# Design review: a minibinder against ribosomal protein uS4

The target was bacterial small ribosomal subunit protein uS4.

Target sequence: MNYTGPKVRLSRKLGVALTPKAERVMQKRSNPPGQHGGAQNNRKVSVYKRQLREKQLLRHFYNIQERQLRNYFRKASRFTGNTADTMLGLLESRLDAVVARSGIARTIFASRQNVVHGHILVNGKPVNIPSYHVKEGDVISVREKSRAQKNFIEALESAVNTPIYLELDKEKMSVMLISKPKREDIPVIKNADVSLVIEFYAR

Starting binder: SEDEEEERWYLRQLRQLIRQAREVLGYIEETLDEGGDEEHLGYVEAFAEFAYQALAYFRITVRQFREFLRRRRQ

A model of the two together, with the target as the first chain:
């Protein structure tokens, strides 16, 4: 098991830290002579700036602070396995992320507000912490007194493509986390390169 | 008081939402300064969607705050 312990995690971090090679490849893609020089020079976005931009995109996808995102990275990097997969699983397991991804709220902003205002139950008990870690088997529901609110009704009417790790019951206004979220199943990540985020923090 | 706490909460939420929108608009401006190819415009579109959602929710929050203040006057 010498590849599944902390040394394996460090090697995976060092694999991400091979970003300098990716940076050299990016540099070699510089403009050919004769093209619009200004546009091509602007396209030479440094590897650092691209990594930073991807990190900011991920941070805003989950509507969290930089310190929180960095802490998720640090926690993920201590686990055995792929750091990017672990980090995304932790992010998708946030209560506000589950509420938004399920369709109970239309946006991550609405989700955070609904949680903070105490409209959300975890296994029948009120939880008003957006970062609460949802576990497999947990049932997230809208408090009975809140179910008549227009925002929940409208969000659920437009809910489509609920991820396979979530089981939504529109009539009960509830969702169960039925399996660990995996990178390939998370729809919001399809347009982001999380490996660049890992490289950003490994610098 | 509870009314004073709720008023401060609304002001904090409004300030947070506008700060987030402003931050993302800054990323859009920076990205456009670097280039206008399809890759850069992909980032611009993603950030613009987020700014739109933040401002849309800002408007909802303002309406809720105005309603709270009207009820408080009663």

All structures and changes in binding described here were computed, not measured.

## 1. W9Y, Y27M, A46I

W9Y, Y27M and A46I together seemed to help predicted binding and became the baseline. On binder helix 1, Y9 traded tryptophan's packing on target Q113 for V116 and added a hydrogen bond to target H117. M27 lost tyrosine's hydrogen bonds to target Q56 and R59 but lay against R53 and Q56. On helix 2, I46 packed against target L57, which alanine had only grazed, plausibly filling a hydrophobic gap.

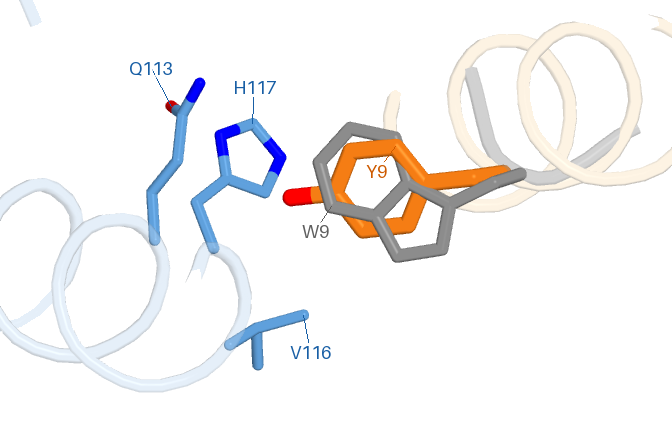
W9Y near target Q113, V116 and H117 (blue), old side chain gray and new orange, with the old binder overlaid on the new pose. Only one of the repeated predictions is pictured each time, with dashes for its possible hydrogen bonds; the text counts only contacts that most of the models share.

## 2. E23S, E49P

The E23S, E49P variant was dropped, with far weaker predicted binding. S23 hydrogen-bonded to target Q56 and R59 but lost glutamate's salt bridge to R59. P49 made almost no contact, though proline may have destabilized helix 2.

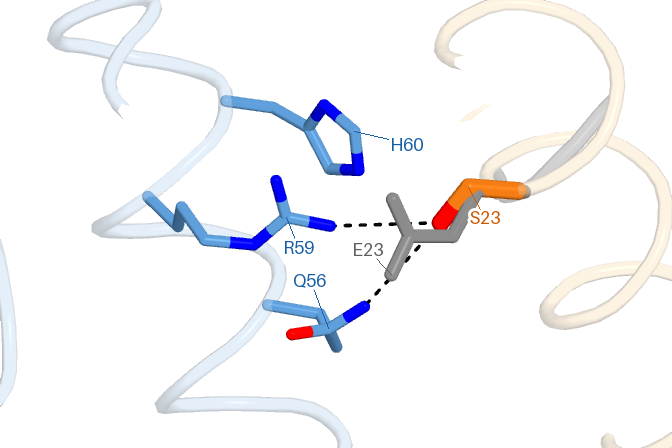
E23S beside target Q56, R59 and H60.

## 3. Y9W, M27Y, H40D, Y57M

Y9W, M27Y, H40D and Y57M kept predicted affinity near baseline and were not retained. D40 gained salt bridges to target K49 and R53, while M57 preserved packing on target F109, A110 and Q113. Losses perhaps offset the gain: hydrogen bonds from binder positions 9 and 57, and position 27's contact with target R53.

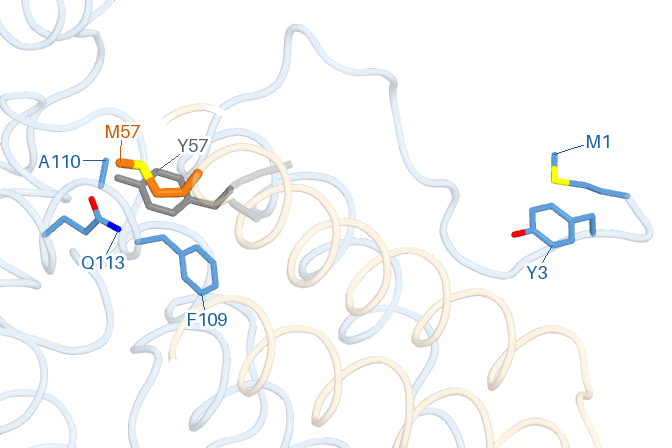
Y57M beside target F109, A110 and Q113.

## 4. M27D, A54I, Y57D, I60F

Predicted affinity after M27D, A54I, Y57D and I60F stood far below the baseline. None of the four held a steady contact, and binder positions 53, 54 and 57 all left target F109. Placing charged D57 by that hydrophobic ring was a plausible cause, though not isolated.

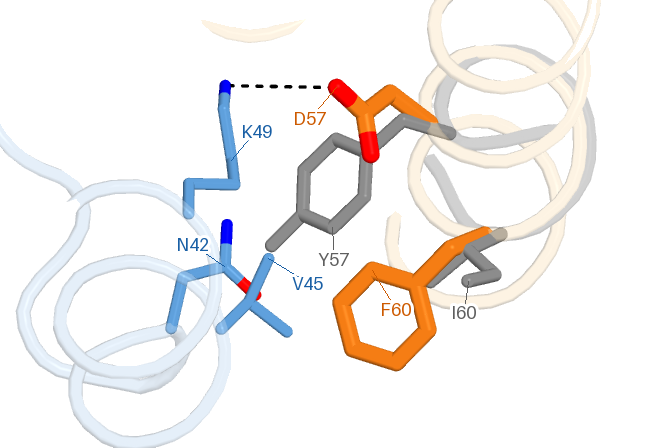
Y57D and I60F with target N42, V45 and K49, old binder overlaid.

## 5. T31Y, Y43D, A54L

Following T31Y, Y43D and A54L, the binder was predicted to bind much more weakly. Y31 and L54 kept their respective target partners, R53 and F109. D43 lost all of tyrosine's contacts with target R53, E54 and L57, suggesting that a short acid near E54 was a poor substitute for the ring.

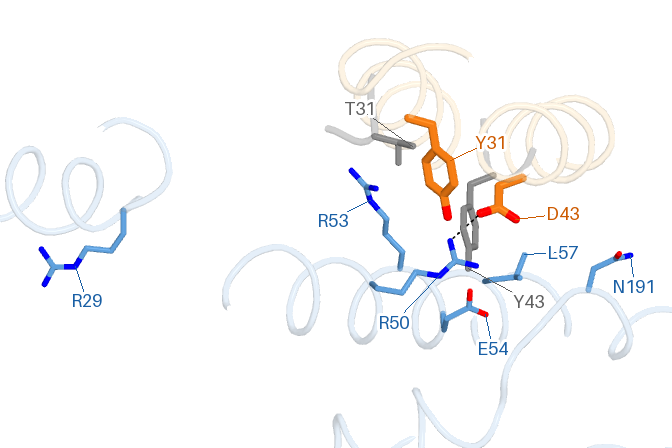
Y43D and T31Y near target R53, E54 and L57.

## 6. A54I, Y57Q

A54I with Y57Q appeared to improve modelled binding, and both joined the baseline. I54 offered target F109 more hydrophobic surface than alanine. Q57 preserved tyrosine's packing on target F109, A110 and Q113 and its hydrogen bond to Q113. The pose shifted, with binder E6 and T61 replacing Y9 and Q64 as hydrogen-bond partners of target H117 and Q113. Neither mutation was tested alone.

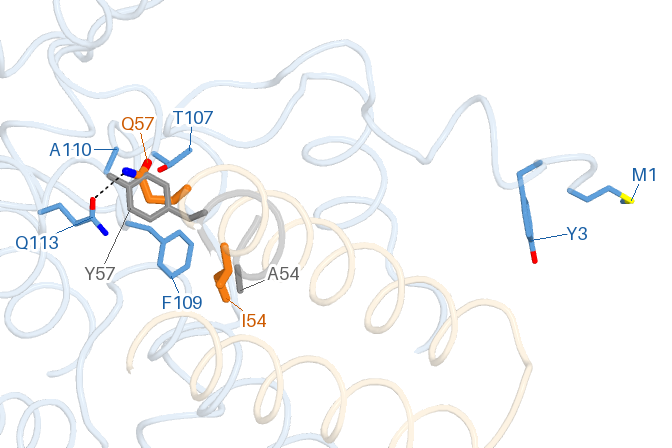
Y57Q and A54I near target F109, A110 and Q113.

## 7. Y9W, M27D, E34D, Q53E

The Y9W, M27D, E34D, Q53E variant was predicted to bind better and became the baseline. D27 formed hydrogen bonds to target Q56 and H60 that methionine had lacked. D34 bridged to target K49 as well as R53, suggesting that acids suited this basic stretch. W9 added packing on target Q113, and E53 stayed against target T107 and F109.

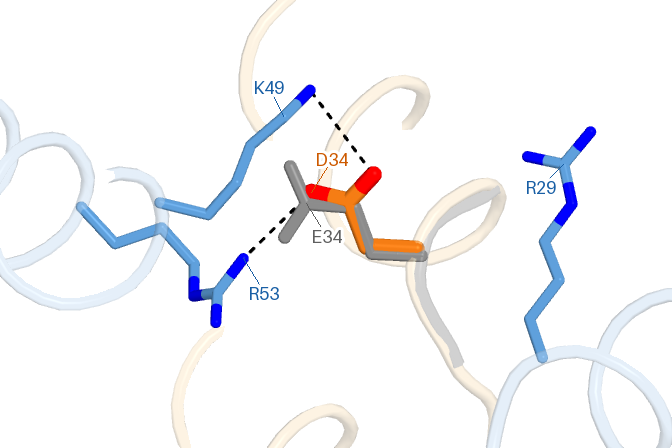
E34D near target K49 and R53, old binder overlaid.

## 8. Q20L, L25M, D33R

Against the baseline, Q20L, L25M and D33R sharply lowered predicted affinity. L20 could not keep glutamine's hydrogen bond to target N63 and met target Y132 in a different pose. M25 and R33 made no stable contact, though arginine may have weakened attraction to the basic target.

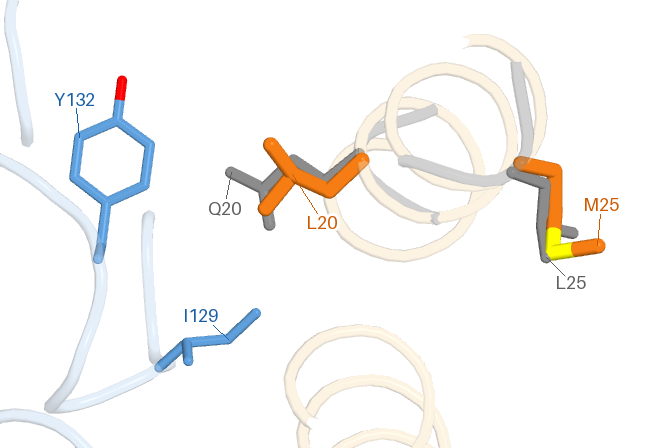
Q20L and L25M with target I129 and Y132, old binder overlaid.

## 9. D27Q, D34K

Computed affinity after D27Q and D34K fell below the baseline. Q27 kept the hydrogen bond to target H60 but lost that to Q56. K34 gave up both salt bridges and put a positive charge beside target K49, probably causing repulsion.

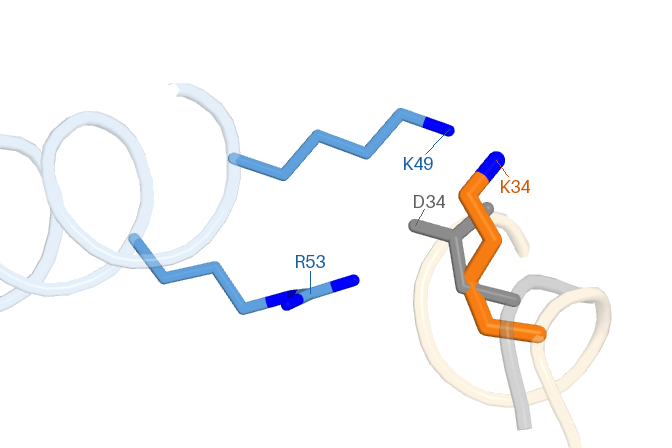
D34K near target K49 and R53, old binder overlaid.

## 10. Q20Y, G36A, F50Y, E53L

Following Q20Y, G36A, F50Y and E53L, predicted binding was about as strong as before, so the baseline stayed. Y20 exchanged a hydrogen bond to target N63 for packing on N63 and F109. Y50 kept the ring's contacts with target L57, H60 and F61, adding a hydrogen bond to the L57 backbone. L53 held target F109 but lost T107, and binder A36 found no partner.

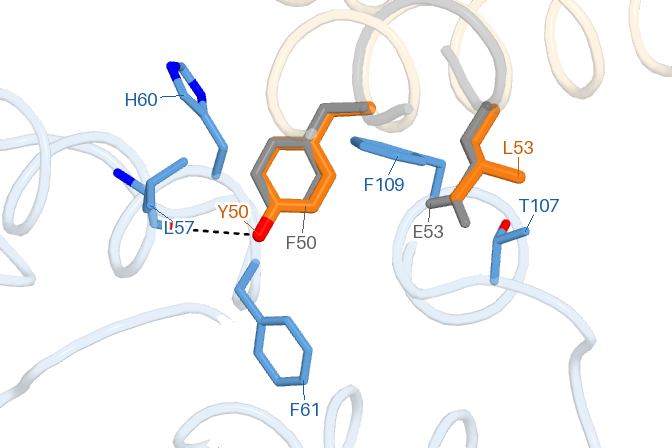
F50Y and E53L near target L57, H60, F61 and F109.

## 11. E23W, V44I, F50Q

E23W, V44I and F50Q seemed to hurt predicted binding. W23 forfeited the salt bridge to target R59, and polar Q50 lost phenylalanine's packing on target L57. Either loss could have mattered, whereas binder position 44 remained off the interface.

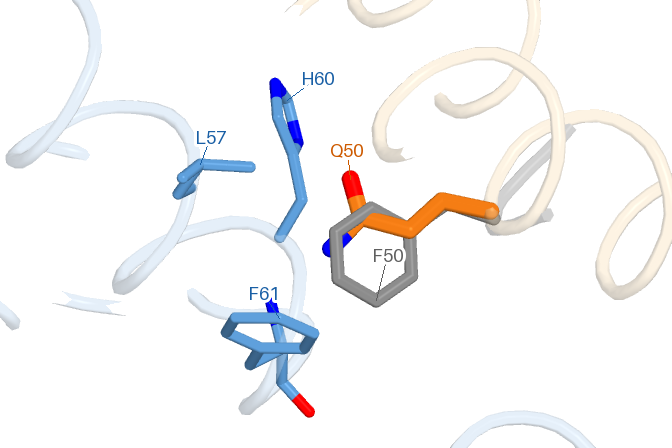
F50Q beside target L57, H60 and F61.

## 12. Q20H, I28A, A48V, T61S

The Q20H, I28A, A48V, T61S variant was discarded for much poorer predicted binding. H20 and S61 lost their predecessors' hydrogen bonds to target N63 and Q113, respectively, and binder W9 and Q13 also left Q113. Binder positions 28 and 48 had no steady target contact, but might have altered packing between the helices.

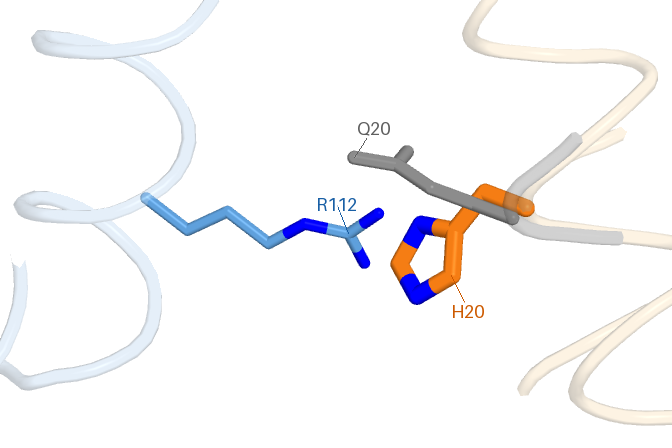
Q20H near target R112, old binder overlaid.

## 13. E23D, E53D

E23D and E53D left computed affinity around baseline and were not adopted. D23 retained the salt bridge to target R59 and added contact with H60, while D53 still rested on target T107 and F109. Both positions apparently tolerated a shorter acid.

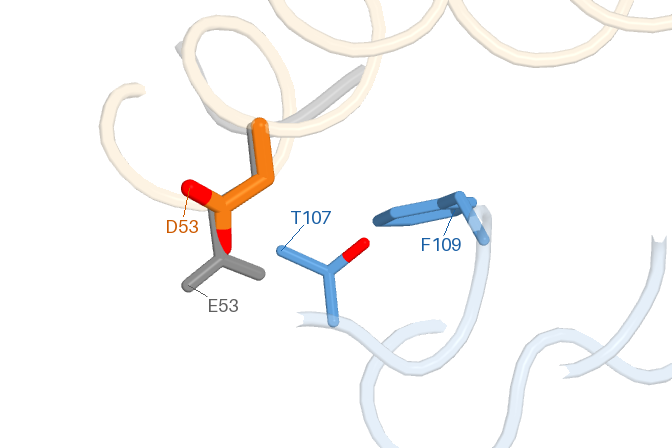
E53D beside target T107 and F109.

## 14. W9H, E23N

Modelled affinity after W9H and E23N stood below the baseline. The smaller H9 kept target H117 but swapped Q113 for V116. Neutral N23 only brushed target R59. Since similarly sized aspartate had held that salt bridge, the missing charge was a likely contributor.

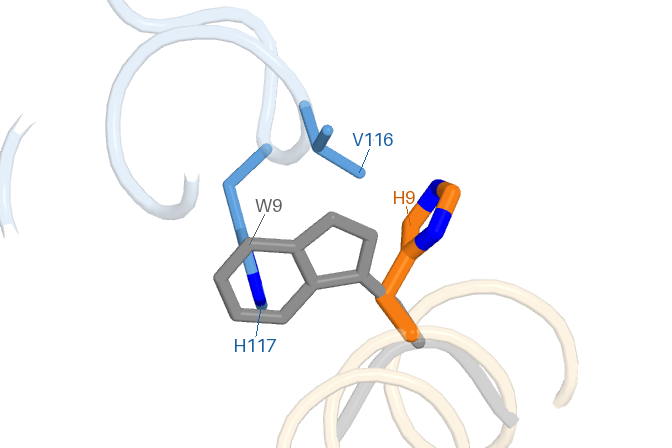
W9H near target V116 and H117, old binder overlaid.

## 15. D33L, L41Y, Y43W

Following D33L, L41Y and Y43W, the binder was expected to bind more weakly. W43 covered target R53, E54 and L57, but tyrosine's hydrogen bond to E54 disappeared, as did binder E39's salt bridge to target R50. Extra ring area apparently did not compensate. Binder L33 and Y41 made no lasting contact.

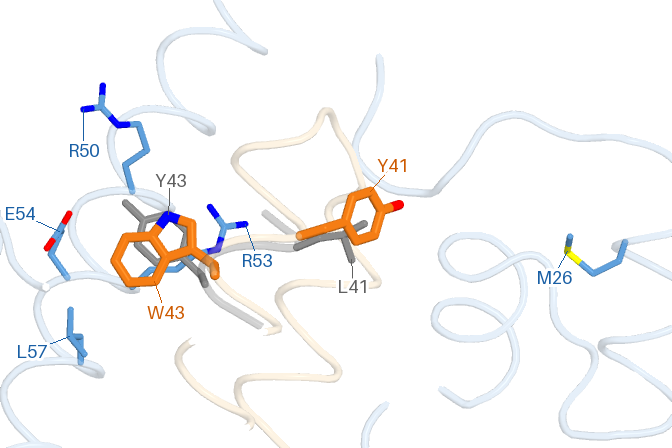
Y43W and L41Y with target R50, R53, E54 and L57.

## 16. D33Y, A48F, Q57M

D33Y, A48F and Q57M appeared to damage predicted binding severely. The binder took a different pose, with position 57 off target F109, A110 and Q113. Methionine had fitted there in step 3, so bulky binder Y33 or F48 may have contributed, although neither had target contacts to explain it.

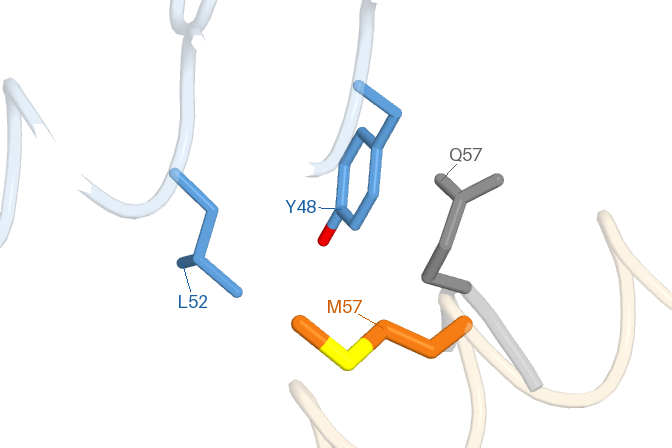
Q57M with target Y48 and L52, old binder overlaid.

## 17. V24Q, Q57F

The V24Q, Q57F variant was dropped, its predicted binding far worse. V24 had packed against target H60, and Q57 had made a hydrogen bond to target Q113 that phenylalanine could not supply. No reliable pose emerged, so the cause remained uncertain.

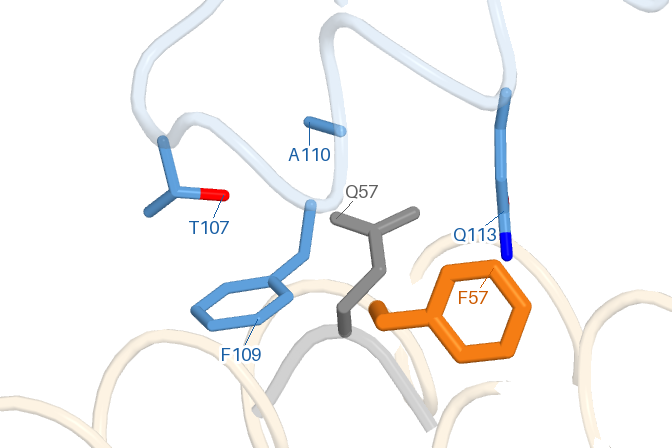
Q57F near target F109, A110 and Q113, with the variant overlaid on the earlier pose.

## 18. F47M, F50H

Relative to the baseline, F47M and F50H lowered predicted affinity. M47 kept target H60 but lost Q56 and L57. H50 hydrogen-bonded to the target's H60 backbone and reached F109, but left L57 and F61. As with F50Q, reduced hydrophobic cover of target L57 was a plausible cost.

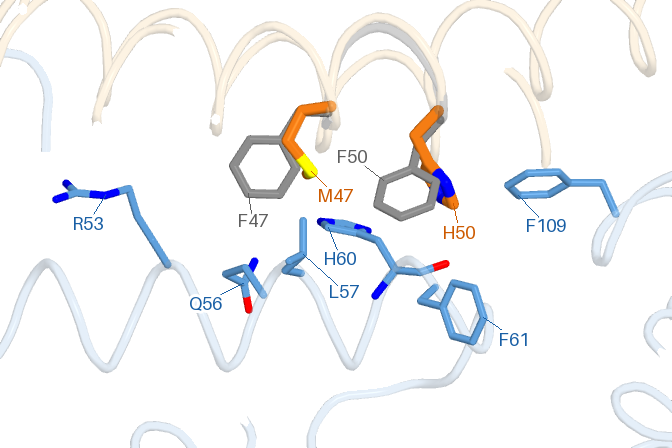
F50H and F47M near target Q56, L57, H60, F61 and F109.

## The best design and what the target favored

The best design came from step 7 and carried Y27D, E34D, A46I, Q53E, A54I and Y57Q relative to the start. It was predicted to bind far better than the starting binder, with a confidently modelled interface.

Final binder: SEDEEEERWYLRQLRQLIRQAREVLGDIEETLDDGGDEEHLGYVEIFAEFAYEILAQFRITVRQFREFLRRRRQ

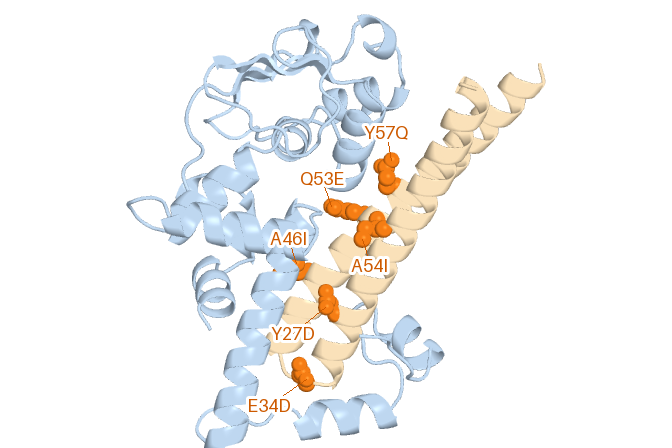
The final complex, target pale blue and binder pale orange, with side chains changed from the start as orange spheres.

Mutations always came in groups, so preferences at single positions were inferred. The predictions favored acids at binder positions 23, 34 and 39, facing target R59, K49/R53 and R50, and aspartate at 27 for target Q56 and H60. Around target L57 they favored binder I46, F47 and phenylalanine or tyrosine at 50, with binder Y43 hydrogen-bonding to target E54. Along target F109, Q113 and H117, they favored binder I54 paired with Q57, threonine at 61 and a large aromatic at 9.

The predictions argued against a positive charge at binder position 34, a neutral residue at 23, aspartate at 43 or 57, smaller polar residues at 50, and proline within helix 2.